# Designing a minibinder against GpW protein

The target is GpW protein from Alphaproteobacteria.

Target sequence: MASVTEMQQRLEALLEARDSGALTVRHGDKSVTYRSDSEMAAAIASLEDRISAAQGLRPSRIIYPRTSKGY

Starting binder sequence: MSLEEIFEEIDRLLDEIIEEGKKKGFKSADDAHKYLSSLLEEHKQRYIAKVDSPEMREQIAAKFGYDFGPVLWEVQIEMQ

This is the structural model for those sequences.
């Protein structure tokens, strides 16, 4: 299980990659490759939920909203 | 079975899939992605078949879609 700090670093890396239009996310000396922007968007949403739950800001959602356009 | 109980089972399943994926010795990110996407799709359909509610089926599908990214991350990081 990743720490909150590690999860926040992953989130920043995902956001930076999306901002540049990349599907490969750099994290230290390593990288993770996704196949689509939609896949990365879902990963970001999942990571945001995990961070919020770990910080006690809100519980993990039982009901996930659909991924939608209009970021 | 409640959606909460289903999600708890899925969380345990995904942890097991991550640990098994770490042991696979994938040679490329593409191989890891193919394996994991196929496996998660299989399990998604299995869980969807257990419920009658279209709303619960959508929630289960969303759960697998949302958590695929973290699974992929954990497996790919360990390949390197």
């Amino acid at each position: 299980m990743a720490s909150v700090t590690e999860m926040q670093q992953r989130l920043e890396a995902l956001l930076e990659a999306r901002d540049s239009g990349a599907l490969t996310v750099r994290h230290g000396d390593k990288s993770v490759t996704y196949r689509s922007d939609s896949e990365m968007a879902a990963a970001i949403a999942s990571l945001e939920d995990r961070i919020s739950a770990a910080q006690g800001l809100r519980p993990s959602r039982i009901i996930y909203p659909r991924t939608s356009k209009g970021y | 079975m409640s959606l909460e109980e289903i999600f708890e089972e899925i969380d345990r399943l995904l942890d097991e899939i991550i640990e098994e994926g770490k042991k696979k010795g994938f040679k490329s990110a593409d191989d890891a992605h193919k394996y994991l996407s196929s496996l998660l799709e299989e399990h998604k359909q299995r869980y969807i078949a257990k419920v009658d509610s279209p709303e619960m089926r959508e929630q289960i599908a969303a759960k697998f879609g949302y958590d695929f990214g973290p699974v992929l991350w954990e497996v790919q990081i360990e390949m390197q």

All structures and outcomes here are computed predictions, with nothing measured in a lab.

## Trial 1: H to E at position 33

If we change H to E at position 33, is the binder predicted to hold the target any differently?

Result: Yes, its predicted hold weakens. The binder's H33, in helix 2, hydrogen bonds to and rests against the target's R35 and E39. Glutamate might suit R35 but repel E39, although the mutant cannot be placed reliably enough to check. The starting design remains the parent sequence, the best so far and the basis for the next mutation.

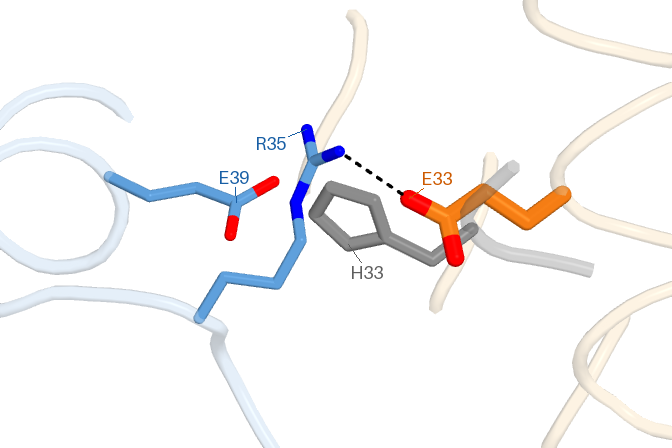
H to E at position 33 beside target R35 and E39, with the old side chain gray, the new one orange and target residues blue. Each close-up shows one of several predicted models, with close polar atoms joined by dashes; the text goes by what most predictions agree on, which may be fewer bonds.

## Trial 2: K to D at position 34

What is the expected binding outcome of K to D at position 34?

Result: Probably improved binding. In helix 2, the binder's K34 only grazes the target's R35, and both are positively charged. Aspartate reverses the binder's charge here and forms a salt bridge with that arginine, which likely explains the gain. D34 joins the parent sequence.

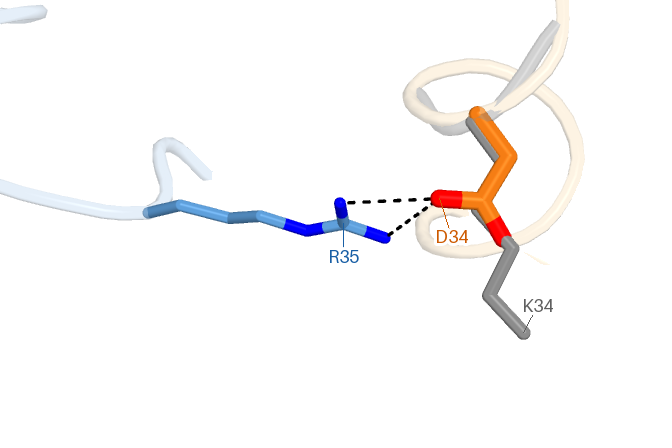
K to D at position 34, with target R35.

## Trial 3: A to M at position 62, G to F at position 65

With A to M at position 62 and G to F at position 65, is the binder expected to hold on more firmly?

Result: Yes, more firmly in the prediction. The small original residues in helix 3 offer little contact, with G65 just brushing target A42. Now M62 lies against target Y64, F65 meets target A42 and Y71, and binder F7 reaches target R61. Burying more nonpolar surface plausibly helps, though neither mutation is tested alone. Both enter the parent sequence.

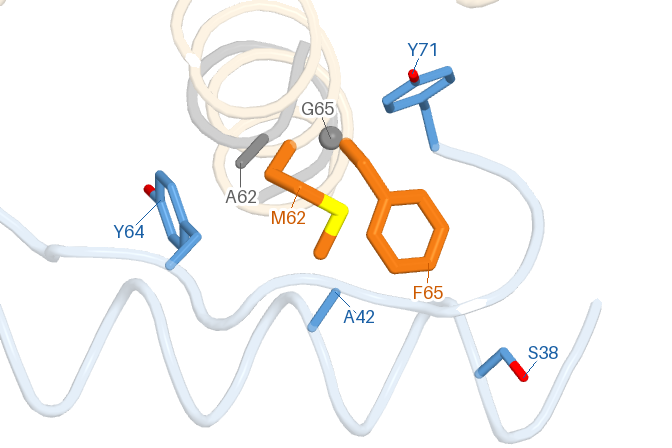
A to M at position 62 and G to F at position 65, with target S38, A42, Y64 and Y71.

## Trial 4: P to L at position 70

Is P to L at position 70 predicted to harm or help the complex?

Result: Neither; the prediction is roughly neutral. The binder's P70, in helix 3, sits against target S46 and R50, and leucine also reaches target L47. Elsewhere, binder F7 shifts from target R61 to I62, and binder E58 gains a salt bridge with target R66. However, binder I77 leaves target V32, and binder K63 nears the like-charged target R50. These changes may cancel out. The parent sequence keeps P70.

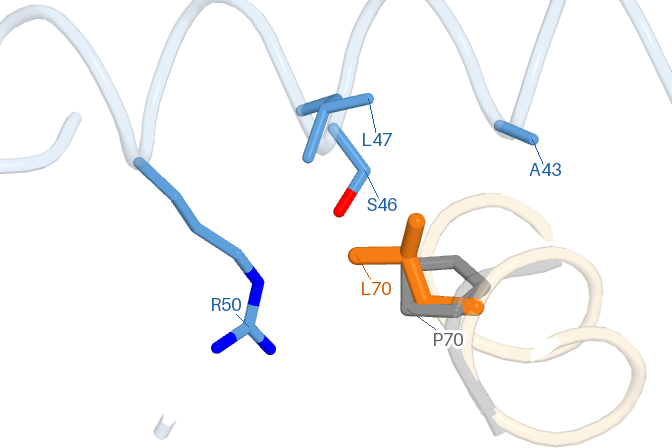
P to L at position 70, with target A43, S46, L47 and R50.

## Trial 5: K to N at position 63, Q to R at position 76

Are K to N at position 63 and Q to R at position 76 likely to strengthen binding?

Result: No, predicted binding is far weaker. In helix 3, K63 hardly meets target Y64, whereas Q76 lies against target V32 and hydrogen bonds to the backbone of target T33. A longer, charged arginine may fit that strand poorly. The mutant has no dependable modelled placement, however, and the two effects cannot be separated. Neither mutation is kept.

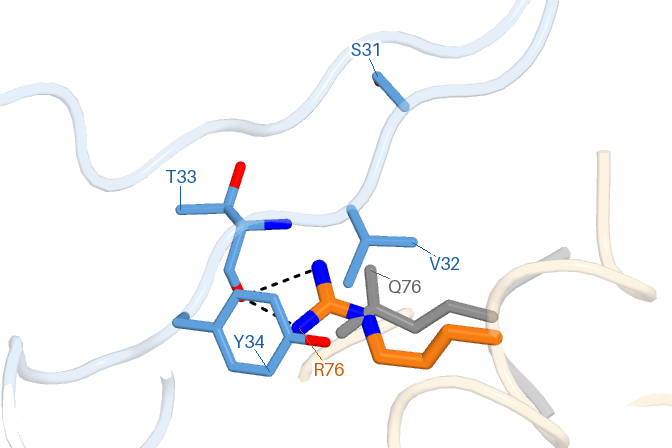
Q to R at position 76, with target S31, V32, T33 and Y34.

## Trial 6: S to A at position 37, F to K at position 65, D to N at position 67

Consider S to A at position 37, F to K at position 65 and D to N at position 67. Do they raise, lower or preserve predicted binding?

Result: They lower predicted binding. Position 37, in helix 2, makes no lasting contact either way. In helix 3, K65 keeps target A42 but loses Y71. D67 hydrogen bonds to target S46 and forms a salt bridge with R50, while neutral N67 only hydrogen bonds to R50. Binder F7 also leaves target R61. Lost packing and charge pairing may both contribute. The parent sequence stands.

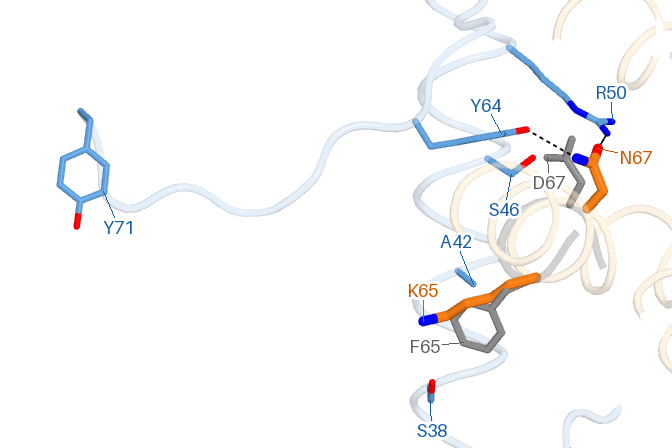
D to N at position 67 and F to K at position 65, with target residues including A42, S46, R50 and Y71.

## Trial 7: E to D at position 4, K to E at position 63

If we change E to D at position 4 and K to E at position 63, does the modelled hold differ?

Result: Yes, the modelled hold loosens. The binder's E4, in helix 1, forms a salt bridge with target R61 that aspartate loses, perhaps because it is shorter. Binder position 63 only skims target Y64 with either charge. The lost bridge is a possible cause, but the charge reversal may also matter. Both mutations are dropped.

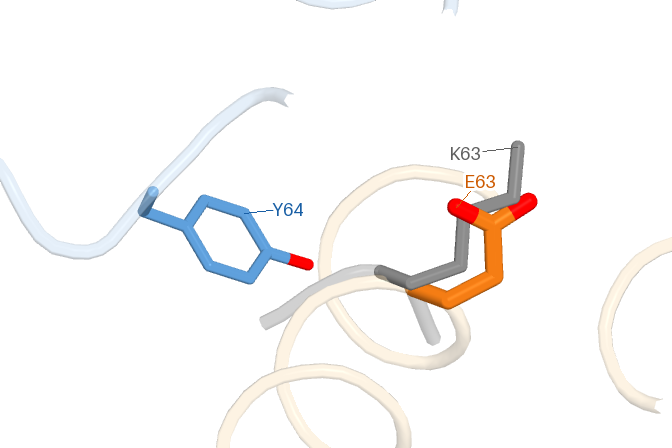
K to E at position 63, with target Y64.

## Trial 8: G to S at position 21, P to L at position 70, E to D at position 74

What is the expected outcome of G to S at position 21, P to L at position 70 and E to D at position 74?

Result: Probably improved binding. L70 adds target A43 and L47 to proline's contacts with S46 and R50. Further along helix 3, D74 preserves the salt bridge with target R10, while position 21, in helix 1, still has no stable target contact. Binder K63 again approaches target R50. Since L70 alone is neutral in trial 4, the gain seems to need at least one accompanying mutation. All three enter the parent sequence.

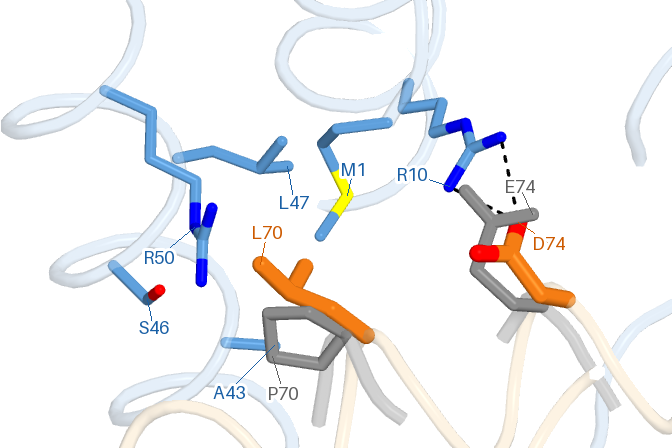
P to L at position 70 and E to D at position 74, with target residues including R10, A43, S46, L47 and R50.

## Trial 9: W to N at position 73

With W to N at position 73, is the binder expected to hold on more firmly?

Result: No, less firmly in the prediction. From helix 3, the large ring system of W73 spreads across target R10, L14, V25, H27 and V32. Asparagine stays against V32 and hydrogen bonds to target R10, H27 and Y34, but no longer reaches L14 or V25. The new polar bonds apparently cannot replace the buried surface. The parent sequence keeps W73.

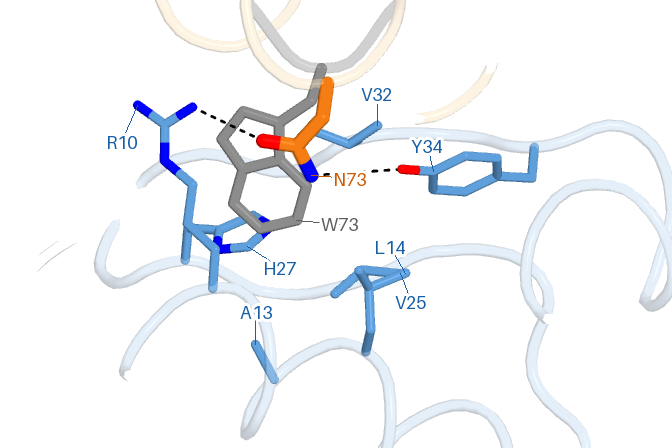
W to N at position 73, with target R10, A13, L14, V25, H27, V32 and Y34.

## Trial 10: D to K at position 34, L to N at position 72

Are D to K at position 34 and L to N at position 72 predicted to be harmful or helpful?

Result: Harmful to predicted binding. Restoring lysine removes position 34's salt bridge with target R35. In helix 3, N72 retains leucine's contact with target Y34 and adds a hydrogen bond to the backbone of target T33. Binder H33 loses its hydrogen bond to R35 and its packing against target E39, and binder L70 leaves target A43. Trial 2 suggests that losing D34 contributes, while N72's own effect is unknown. Neither mutation is kept.

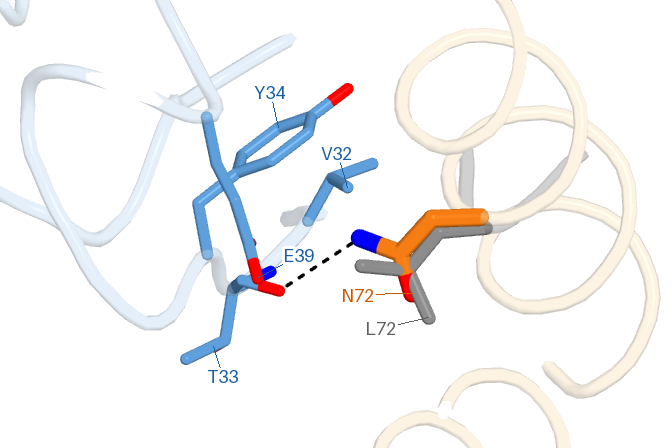
L to N at position 72, with target V32, T33, Y34 and E39.

## Trial 11: D to E at position 34, Q to M at position 80

Are D to E at position 34 and Q to M at position 80 likely to strengthen binding?

Result: No, they are predicted to weaken it. E34 keeps the salt bridge with target R35, though binder H33 loses its hydrogen bond there. At the binder's tip, Q80 rests on target K30 and hydrogen bonds to the backbone of target S31. Methionine lacks glutamine's amide and merely brushes K30. Binder I77 also slips from target V32. Either mutation could be responsible, and the parent sequence is unchanged.

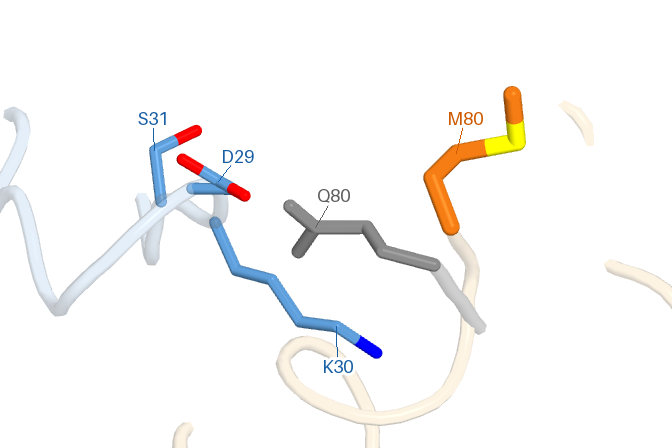
Q to M at position 80, with target D29, K30 and S31.

## Trial 12: Y to D at position 66, L to E at position 70

Consider Y to D at position 66 and L to E at position 70. Do they raise, lower or preserve predicted binding?

Result: They lower predicted binding sharply. In helix 3, Y66 covers target A42 and A45, whereas aspartate makes only glancing contacts. E70 keeps target L47 and forms a salt bridge with R50, but gives up leucine's other packing. Binder D67 loses its own bridge to R50, and binder M62 leaves target Y64. Placing acids over this largely nonpolar patch is probably costly. Neither mutation is kept.

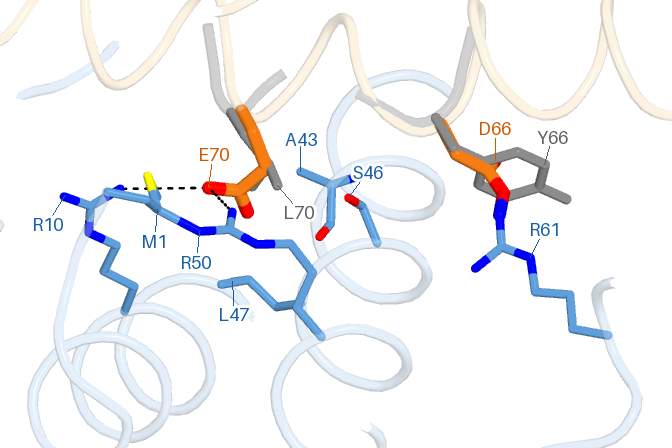
Y to D at position 66 and L to E at position 70, with target residues including A43, S46, L47 and R50.

## Trial 13: S to R at position 37, L to F at position 40

If we change S to R at position 37 and L to F at position 40, does the predicted hold differ?

Result: Yes, the binder is predicted to hold on better. Neither original helix 2 residue consistently contacts the target. The long, positive R37 reaches target E39 and forms a salt bridge, a plausible source of the gain. F40 gains no lasting target contact, though an effect within the binder is possible. Both join the parent sequence.

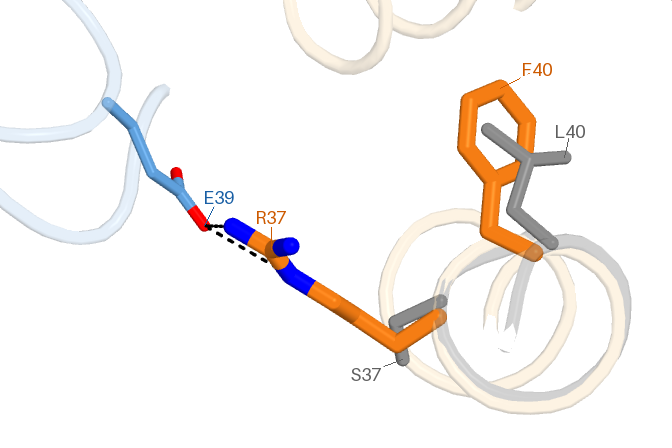
S to R at position 37 and L to F at position 40, with target E39.

## Trial 14: I to V at position 77

What is the expected binding outcome of I to V at position 77?

Result: Probably unchanged binding. Near the end of helix 3, I77 nestles against target H27, K30 and V32, and its backbone hydrogen bonds to K30. The smaller valine retains only the packing against K30, so the contacts do not explain why it fares as well. The parent sequence keeps I77.

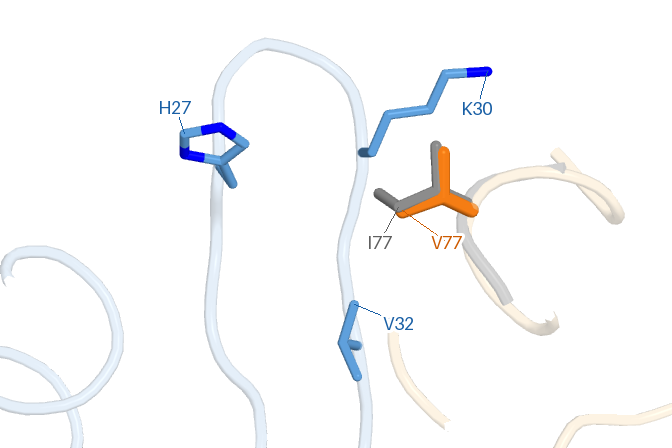
I to V at position 77, with target H27, K30 and V32.

## Trial 15: E to D at position 55, I to V at position 77

With E to D at position 55 and I to V at position 77, is the binder expected to hold on more firmly?

Result: No, the predicted hold is about as firm as before. E55, in helix 3, has no regular target partner, and D55 scarcely reaches target R66. V77 again keeps only its packing against target K30. Both conservative mutations appear tolerated, but neither is carried forward.

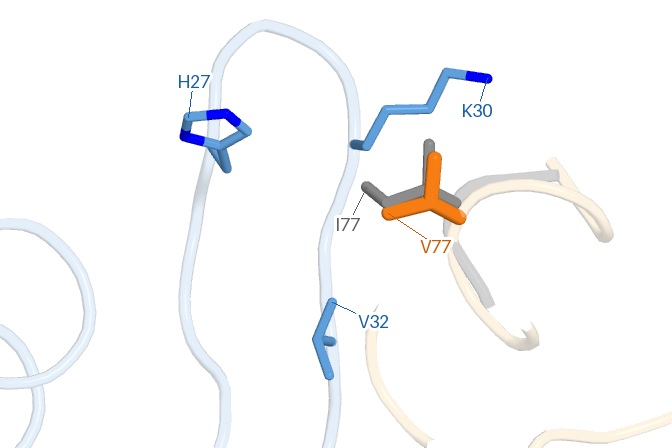
I to V at position 77, beside target H27, K30 and V32.

## Trial 16: R to A at position 37, F to L at position 40

Are R to A at position 37 and F to L at position 40 predicted to harm or help the complex?

Result: They are predicted to harm it. Alanine cannot form arginine's salt bridge with target E39, and position 40 has no lasting target contact either way. Binder L3 and F7 newly meet target I62, evidently without compensating. This supports a role for the bridge, although positions 37 and 40 again change together. The parent sequence stands.

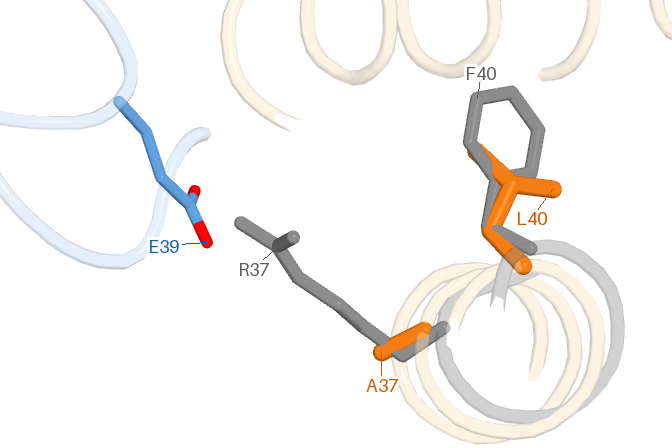
R to A at position 37 and F to L at position 40, with target E39.

## Trial 17: E to Y at position 4

Is E to Y at position 4 likely to strengthen binding?

Result: No, it is predicted to be neutral. In this parent sequence, E4 no longer has a stable target partner. Tyrosine lies against target R61, which also gains a salt bridge with binder D11 but comes near the positive binder K63. Attraction and repulsion may balance, or this region may matter little. The mutation is not kept.

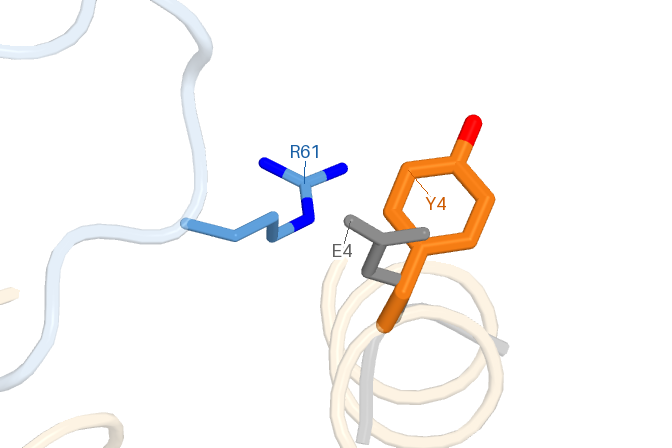
E to Y at position 4, with target R61.

## The best design

The overall best design comes from trial 13 and is predicted to bind far better than the start. Its new residues are S21, D34, R37, F40, M62, F65, L70 and D74.

Final binder sequence: MSLEEIFEEIDRLLDEIIEESKKKGFKSADDAHDYLRSLFEEHKQRYIAKVDSPEMREQIAMKFFYDFGLVLWDVQIEMQ

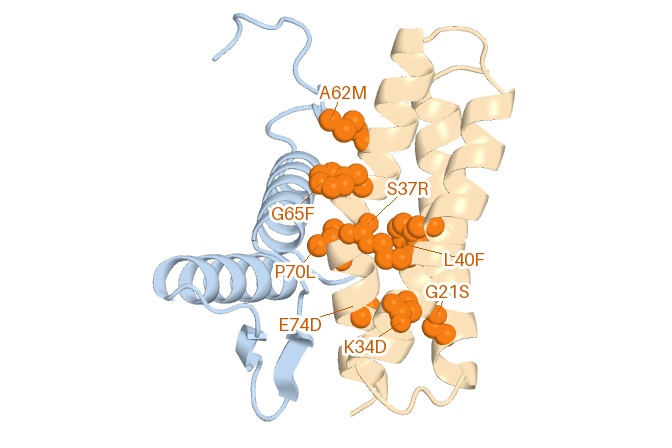
The final complex, with the target pale blue, the binder pale orange and side chains that differ from the start as orange spheres.

## What this target wants from a binder

The predictions favor large nonpolar or aromatic side chains along binder helix 3. W73 covers the patch around target L14, V25 and V32, while M62, F65, Y66 and L70 together cover target Y64 and the helix face from A42 to R50.

Around this packing, they favor complementary charges: binder D30 and D34 for target R35, binder R37 for target E39, binder D67 for target R50, and binder D74 for target R10. They also favor keeping the hydrogen bonds from binder H33 to target R35 and E39, and from binder Q76 and Q80 to the target's strand backbone. Single mutations support H33, D34 and W73; the other preferences are inferred from contacts and combined mutations.

Valine at binder position 77 and tyrosine at 4 appear tolerated. The predictions argue against glutamate at 33, lysine at 34 and asparagine at 73, and most strongly against acids at both 66 and 70 or the pairing of N63 with R76.